# Fitting a nanobody to a Meloidogyne PAZ domain-containing protein

The surface covered by this nanobody combines short helices with the loops around them, placing aliphatic and aromatic side chains beside polar groups and exposed backbone. It belongs to a PAZ domain-containing protein from Meloidogyne, the root-knot nematodes.

Target sequence: MVLLIDECAKILKCSTTSLRYQLIHPSNRDKILKQLKGKKLKTTYLDTNGFSKTLFFDDLSRQGANSILAYGRLSSPFNIIVAAHFYARHRIRLNHPYHLCVVEKHSHEDRYYPLELLELAEEEHLTGWMANIFIDKTTKT

Starting nanobody: QVQLQESGGGLVQPGGSLRLSCAASGTTDSLVYMGWYRQAPGKERELVASIFFDIIITYAESVEGRFTISRDNVKNTLYLQMNSLKPEDTAMYYCRDFLSESWGQGTQVTVSS

Computed backbone of the complex, before any changes:
């Protein structure tokens, strides 16, 4: 298990405590994106069905979870900050509400995930025999 | 059900100060994320200030440095201290609890000479 904040700190050669301040520099933000954009991520929390969500690291936000107004069923200016969404929905108080968020791109509305709630997902590659079994199950009549 | 009641509005001259209060009643679990909005005649309602767990505080750019949001958890009361008031601050001011989506009835603030 590799936490995303630990990987970001490793890439920037800093502590997780200083990561908040390092990420606001454009060169550091770009270094993170260069190395991590497109990677598969997994949430550290479970949804209502008991599953962690997988997503791709599409972008990094320009503001922290303390400032982004993205969640809720209401439009601006009545929507809520990302930090409050995770408290309301998941009863999670963020330890790092000022960190930038991972952005998952969608056609109508981007979704924002606090860095502290993500881990790198392991890439699973099917072996030859497992790939054949999976293909056989999906192509049977 | 959360019920919210604003008070403290009034007529004040430019440069003056007012303190708005919002008394909250009902469940306290929904009172961790609250804010003040305002609506001037002919304009849309806008967020003025918000507070989340007394640690995440935001202000509209137009009021930053002049207004202060705070909360008294013993009295279940949200405050907005408004200093250096300008005619542009004239509006109906509303208290909101974000998680219950509750609104107060509003209190009028008028800044004129």
């Amino acid at each position: 298990m590799v936490l995303l904040i630990d990987e970001c700190a490793k890439i920037l050669k800093c502590s997780t405590t200083s990561l908040r301040y390092q990420l606001i520099h454009p060169s550091n933000r770009d270094k993170i994106l260069k190395q991590l954009k497109g990677k598969k991520l997994k949430t550290t929390y479970l949804d209502t069905n008991g599953f962690s969500k997988t997503l791709f690291f599409d972008d990094l936000s320009r503001q922290g979870a303390n400032s982004i107004l993205a969640y809720g069923r209401l439009s601006s200016p009545f929507n809520i900050i990302v930090a409050a969404h995770f408290y309301a929905r998941h009863r999670i108080r963020l330890n790092h509400p000022y960190h930038l968020c991972v952005v998952e791109k969608h056609s109508h509305e981007d979704r924002y995930y606090p860095l502290e709630l993500l881990e790198l997902a392991e890439e699973e590659h099917l072996t030859g025999w497992m790939a054949n079994i999976f293909i056989d199950k999906t192509t049977k009549t | 059900q959360v019920q919210l009641q604003e008070s403290g509005g009034g007529l004040v001259q430019p440069g003056g100060s007012l303190r708005l209060s919002c008394a909250a009643s009902g469940t306290t679990d929904s009172l961790v994320y609250m804010g003040w909005y305002r609506q001037a005649p002919g304009k849309e309602r806008e967020l003025v200030a918000s507070i989340f767990f007394d640690i995440i505080i935001t202000y509209a750019e137009s009021v930053e440095g002049r207004f202060t949001i705070s909360r008294d958890n013993v009295k279940n009361t949200l405050y907005l201290q408004m200093n250096s008031l300008k005619p542009e601050d004239t509006a109906m001011y509303y208290c909101r609890d974000f998680l219950s989506e509750s609104w107060g009835q509003g209190t009028q603030v008028t800044v004129s000479s």

Nothing here has been assayed, so all structures and effects on binding are computed predictions. Residues are numbered sequentially along each chain, without an antibody numbering scheme.

At the start, the binder's V32, F52, F53 and L99 gather around target Y87. Binder Y33 rests on target I80, I81 and A84 and hydrogen-bonds to the I81 backbone, while binder I56 lies against target N66, I81 and P97. Each step makes swaps in the working design, the best so far, and is judged against it.

## Step 1: I56→H and R96→N

Assuming the binder acquires I56→H and R96→N, the complex is predicted to be less stable. In CDR2, the more polar H56 hydrogen-bonds to the backbone of target N66 and still touches I81, but leaves P97. N96 loses the arginine's faint touch on target F78.

The binder shifts, bringing its I55 onto target P97 and its L99 onto target A88. Binder Y33 loses its hold on target I81, and binder I55 its backbone hydrogen bond to target Y98. The new contacts apparently do not repay these losses, and the swaps are dropped.

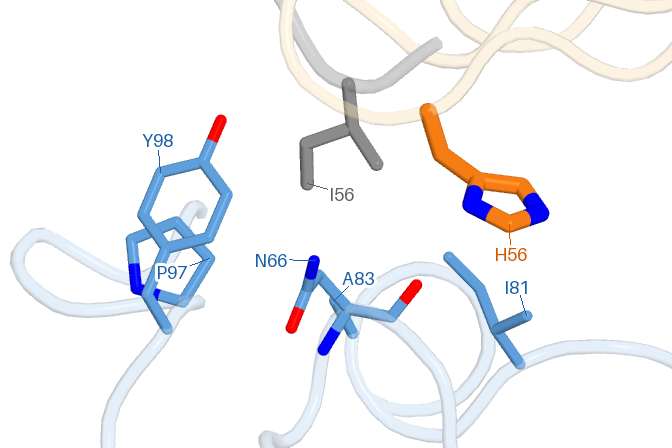
I56→H near target N66, I81 and P97, with the old side chain gray, the new one orange and target residues blue. Each close-up shows one of several predicted models, with close polar atoms joined by dashes; the description keeps to bonds found in a majority of the models.

## Step 2: I56→F, T58→V and L99→I

Following I56→F, T58→V and L99→I, the complex shows greatly impaired predicted binding, with no reliable pose. Phenylalanine may be too bulky where isoleucine met target N66, I81 and P97. However, V58 also removes a hydroxyl near target N66, and I99 reshapes the CDR3 contact with target Y87, so the cause stays open. The working design is unchanged.

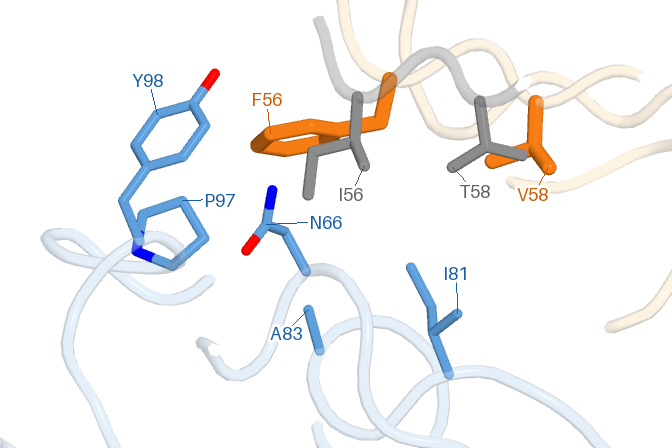
I56→F and T58→V beside target N66, I81 and P97.

## Step 3: F53→Y and T58→S

For F53→Y with T58→S, the predicted effect is strongly unfavorable, and the binder cannot be placed with confidence. Binder F53 lay against target Y87 and R93, whereas T58 only grazed target N66. An added hydroxyl may fit poorly at 53, though the pair cannot be separated. Neither swap is kept.

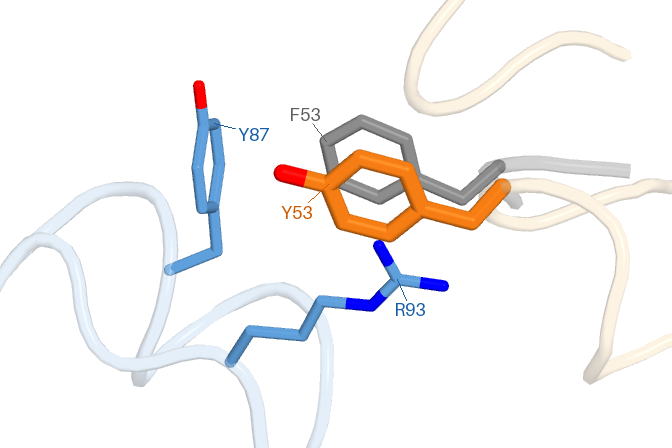
F53→Y beside target Y87 and R93.

## Step 4: I55→E, T58→N and E101→G

If you make I55→E, T58→N and E101→G, predicted binding goes up. In CDR2, E55 forms a salt bridge with target R93 while keeping the backbone hydrogen bond to target Y98. N58 turns a glancing contact into a hydrogen bond with the backbone of target N66. Position 101 makes no lasting contact before or after.

Pairing a carboxylate with arginine and an amide with exposed backbone plausibly explains the gain, although no swap is isolated. All three enter the working design.

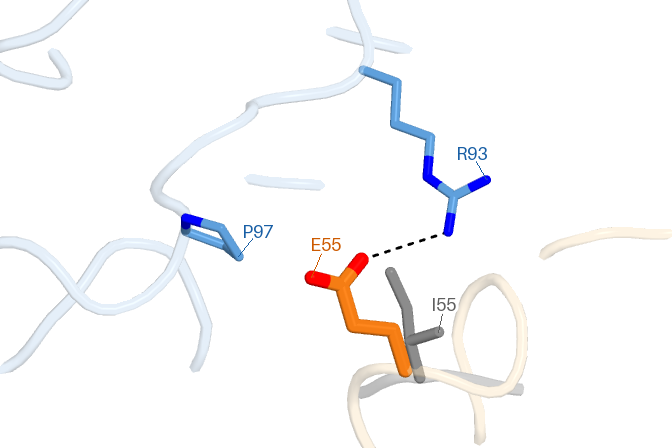
I55→E near target R93 and P97.

## Step 5: V32→A and Y33→A

Introducing V32→A and Y33→A sharply lowers predicted affinity and leaves no dependable pose. These CDR1 residues covered target Y87, I80, I81 and A84. Alanine probably leaves much of that surface bare, and its methyl group cannot make a hydrogen bond to the I81 backbone. The swaps are discarded.

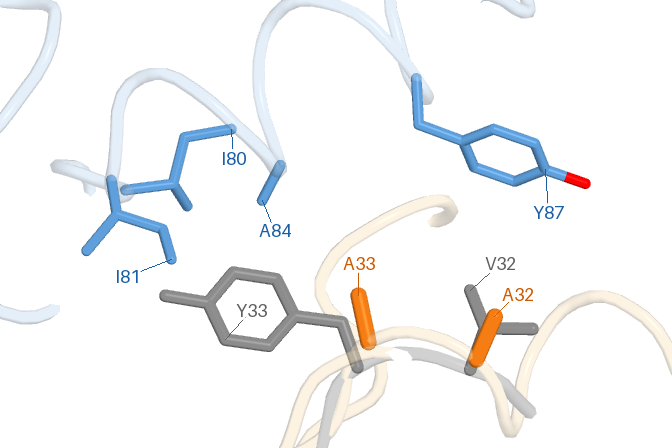
Y33→A and V32→A facing target I80, I81, A84 and Y87.

## Step 6: Y33→F, F52→P and I56→L

With Y33→F, F52→P and I56→L, the complex is expected to be far less stable, and its arrangement is uncertain. Proline removes the ring that covered target A83, A84 and Y87 and may distort CDR2. The other swaps delete a hydroxyl and move a branch point, each next to target I81. Any could contribute, and none is retained.

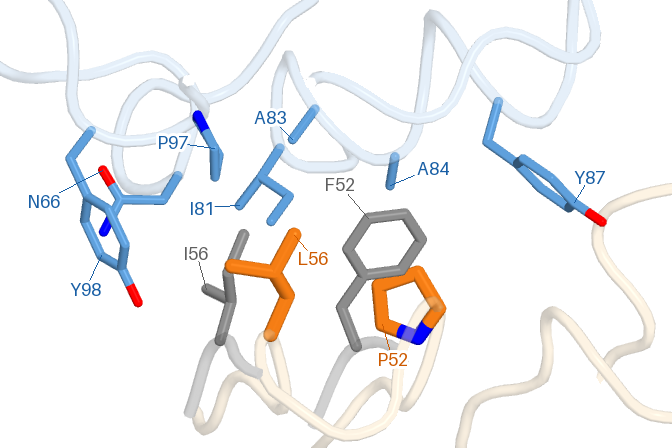
I56→L and F52→P near target N66, I81, A84, Y87 and P97.

## Step 7: F52→V, E55→V and L99→F

After F52→V, E55→V and L99→F, modelled binding is severely impaired, with no convincing pose. Valine offers less surface to the target helix at 52 and cannot pair with target R93 at 55. Phenylalanine at 99 may also crowd target Y87. The working design stands.

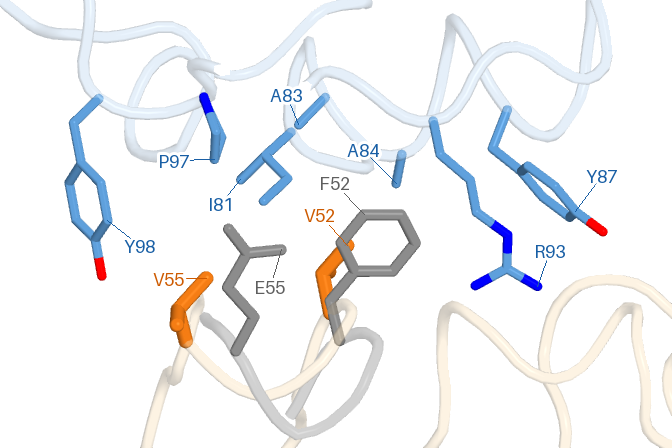
F52→V and E55→V near target A83, A84, Y87 and R93.

## Step 8: Y33→F, I56→F and F98→Y

The combination Y33→F, I56→F and F98→Y is computed to be highly unfavorable and yields no trustworthy pose. Binder F98 only brushed target N79 and I80, so suspicion falls more on the missing hydroxyl at 33 and the extra bulk at 56, both beside target I81. These swaps are set aside.

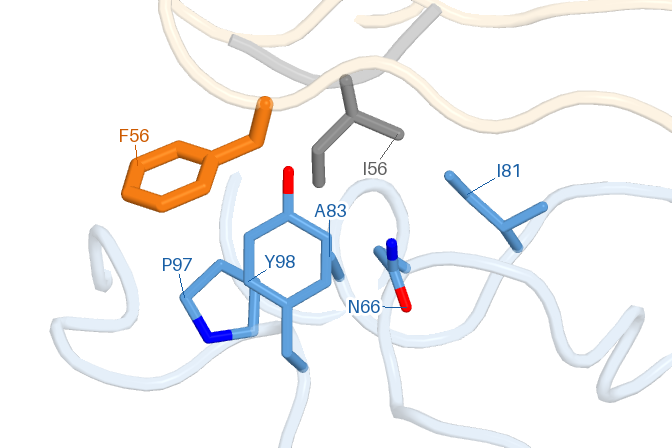
I56→F beside target N66, I81 and P97.

## Step 9: V32→I, F53→N and N58→Y

Make V32→I, F53→N and N58→Y, and predicted binding goes down. I32 still rests on target Y87. N53 hydrogen-bonds to target R93 but gives up the ring's packing on Y87 and R93, while Y58 loses the bond to target N66.

Binder E55, though unedited, loses its salt bridge to target R93 and its backbone bond to target Y98. A new hydrogen bond seems poor compensation for so much disruption, and the variant is dropped.

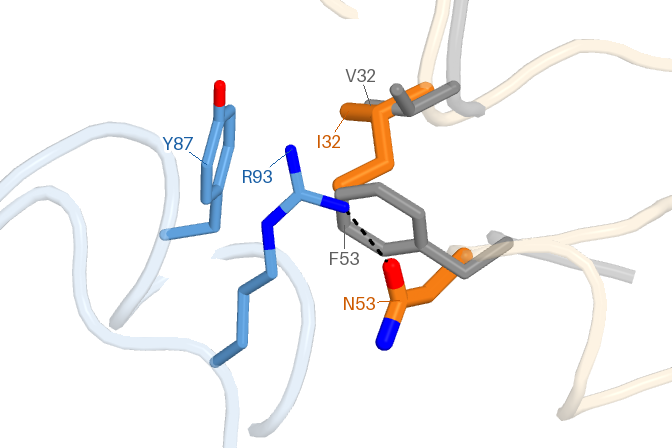
F53→N and V32→I beside target Y87 and R93.

## Step 10: Y33→F, I56→L and R96→F

Introducing Y33→F, I56→L and R96→F greatly lowers the expected affinity. F33 preserves the packing on target I80, I81 and A84 but loses the bond to the I81 backbone. L56 trades target I81 for Y98. F96 still touches target P77, but without the backbone hydrogen bond that R96 makes in the working design.

The backbone bonds from binder E55 to target Y98 and from binder N58 to target N66 also vanish. Much packing survives, suggesting that nonpolar contact alone is insufficient here. The swaps are not kept.

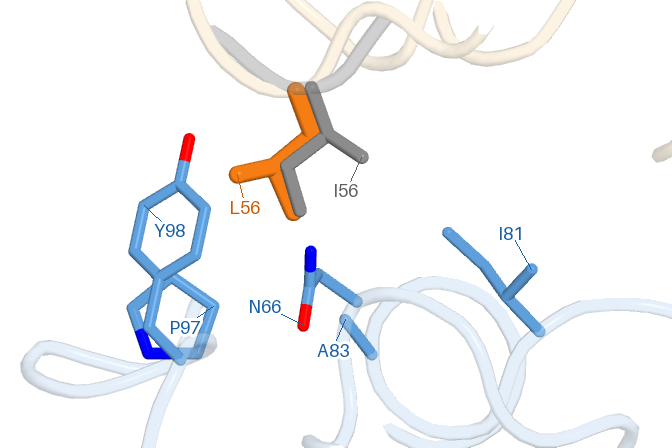
I56→L near target N66, I81, P97 and Y98.

## Step 11: F52→W, N58→T and F98→N

Assuming the binder takes on F52→W, N58→T and F98→N, the modelled complex is less stable. W52 keeps target A83, A84 and Y87 and also reaches I81, so a larger ring can be accommodated. T58 merely grazes target N66, and N98 stays marginal beside target I80. The lost hydrogen bond at 58 is a plausible cost, though not an isolated one. The working design remains.

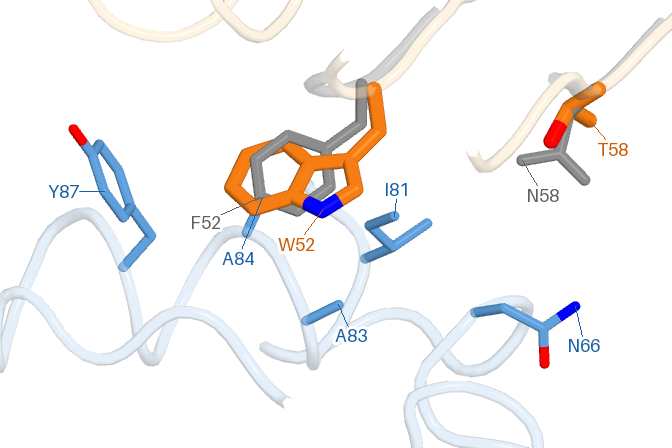
F52→W and N58→T near target N66, I81, A84 and Y87.

## Step 12: F52→T and F53→N

Following F52→T and F53→N, predicted binding is much weaker and no clear pose emerges. Small polar side chains replace both CDR2 rings, probably uncovering the target surface around A83, A84 and Y87. The pair is discarded.

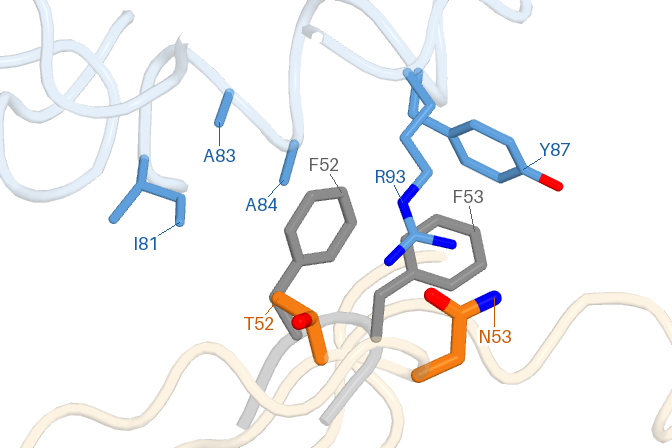
F52→T and F53→N near target A84, Y87 and R93, with the variant laid onto the earlier design's pose.

## Step 13: F52→L and F53→D

For F52→L with F53→D, the prediction is very unfavorable, again without a settled pose. Leucine remains hydrophobic and aspartate could in principle pair with target R93, yet neither offers a flat ring to target Y87. Shape may matter more than charge at this spot, and both swaps are dropped.

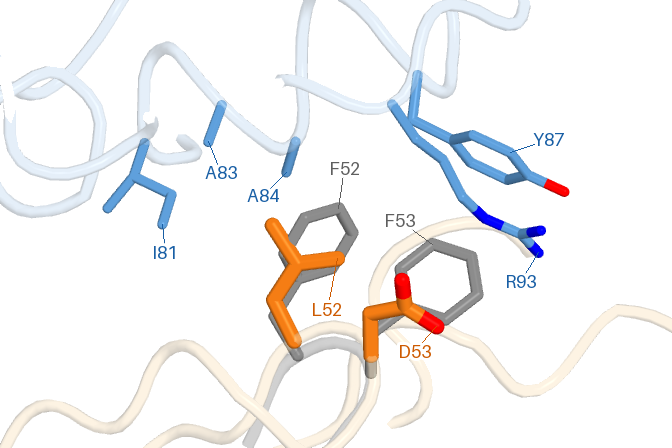
F52→L and F53→D near target A84, Y87 and R93.

## Step 14: Y33→S, F52→Y and N58→I

If you make Y33→S, F52→Y and N58→I, computed binding falls steeply and the pose becomes uncertain. Serine is probably too short to cover target I80, I81 and A84. Y52 brings a hydroxyl toward a largely nonpolar patch, and the I58 side chain cannot hydrogen-bond to target N66. None carries forward.

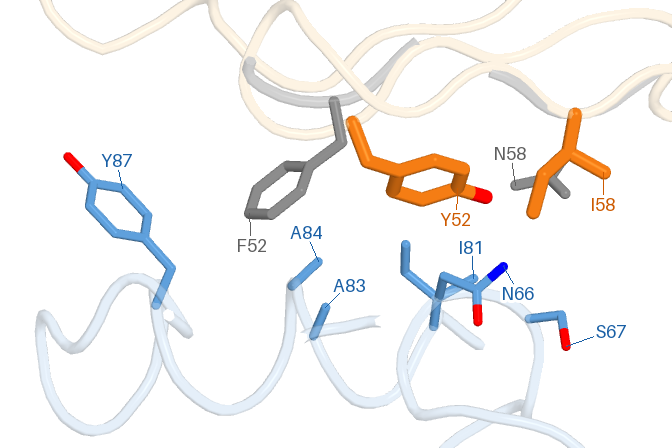
F52→Y and N58→I near target N66, A84 and Y87, with the variant superimposed on the earlier design's pose.

## Step 15: F52→L, F53→M and N58→Q

Introducing F52→L, F53→M and N58→Q lowers predicted affinity by a wide margin, leaving no reliable pose. Positions 52 and 53 stay hydrophobic, which hints that target Y87 prefers rings as neighbors. The longer amide at 58 may also miss the backbone of target N66. The working design is unchanged.

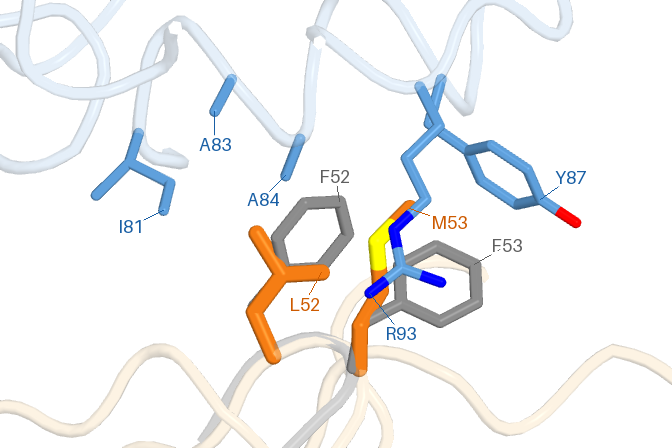
F52→L and F53→M near target A84, Y87 and R93, with the variant laid onto the earlier design's pose.

## Step 16: L31→G, V32→I and D54→G

With L31→G, V32→I and D54→G, the complex is predicted to be more stable. I32 keeps the contact with target Y87 using a slightly larger side chain. Positions 31 and 54 have no lasting target contact before or after, but glycine may let CDR1 and CDR2 adjust.

Binder D29 gains a salt bridge with target R91, while binder E55 loses its backbone bond to target Y98. Since V32→I also appears in the weaker variant of step 9, it does not guarantee a gain. All three swaps join the working design.

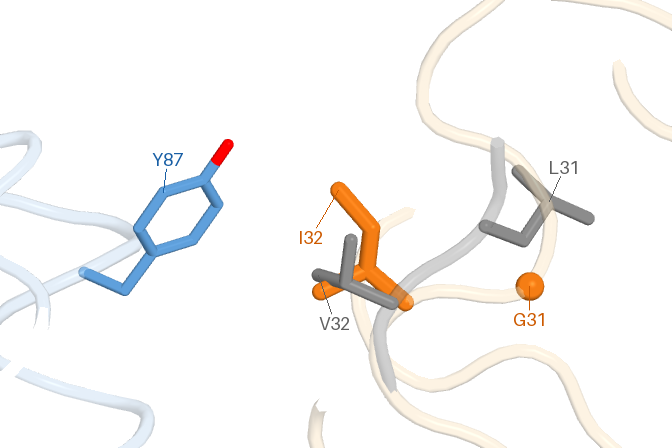
V32→I and L31→G shown with target Y87.

## Step 17: D29→F and F98→I

Following D29→F and F98→I, the complex shows improved predicted binding. F29 gives up the salt bridge with target R91 and finds no steady partner, and I98 only skims target I80. In the framework, binder L47 gains a backbone hydrogen bond to target S76, while binder Y37 leaves target P77. These contacts do not clearly explain the improvement. Both swaps are kept.

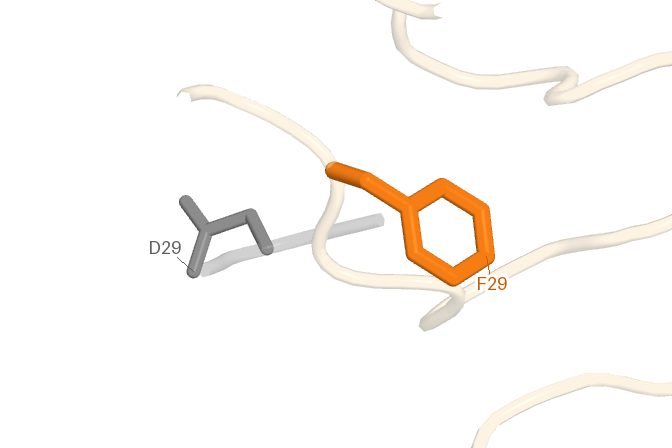
D29→F with the earlier binder laid onto the variant's pose and no target residue close enough to draw.

## The resulting design

The design from step 17 is the best overall, with a confidently modelled interface and far better predicted binding than the start. It carries D29→F, L31→G, V32→I, D54→G, I55→E, T58→N, F98→I and E101→G.

Final nanobody: QVQLQESGGGLVQPGGSLRLSCAASGTTFSGIYMGWYRQAPGKERELVASIFFGEIINYAESVEGRFTISRDNVKNTLYLQMNSLKPEDTAMYYCRDILSGSWGQGTQVTVSS

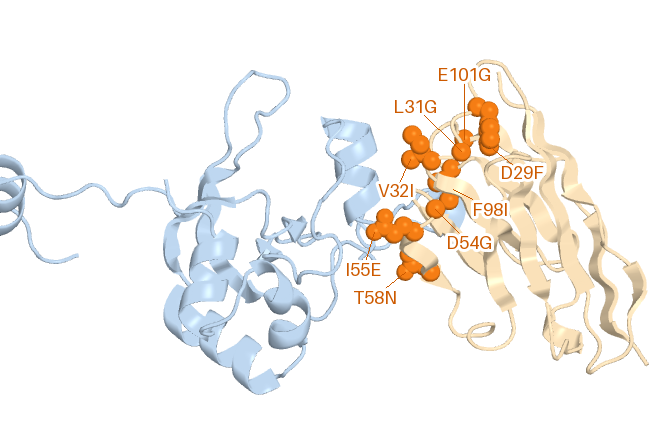
The whole final complex, with the target pale blue, the binder pale orange and side chains that differ from the start as orange spheres.

## What this target wants from a binder

The predictions favor a hydrophobic center: phenylalanine at binder 52 over target I81, A83, A84 and Y87, phenylalanine at 53 against target Y87 and R93, and aliphatic I32 and L99 on Y87. They favor tyrosine at binder 33, which both packs and hydrogen-bonds to the target I81 backbone, and isoleucine at 56 against target N66 and P97.

Around this center, they favor well-matched polar groups: glutamate at binder 55 for target R93, asparagine at 58 for the N66 backbone and arginine at 96 for the P77 backbone. The framework adds L47 at target S76 and W103 at target P77.

The changes to avoid are those that remove the rings at binder 33, 52 or 53, reshape 56 or strip these polar partners. Even conservative replacements appear in much weaker predicted complexes, although the swaps always come in groups, so each position's share remains an inference.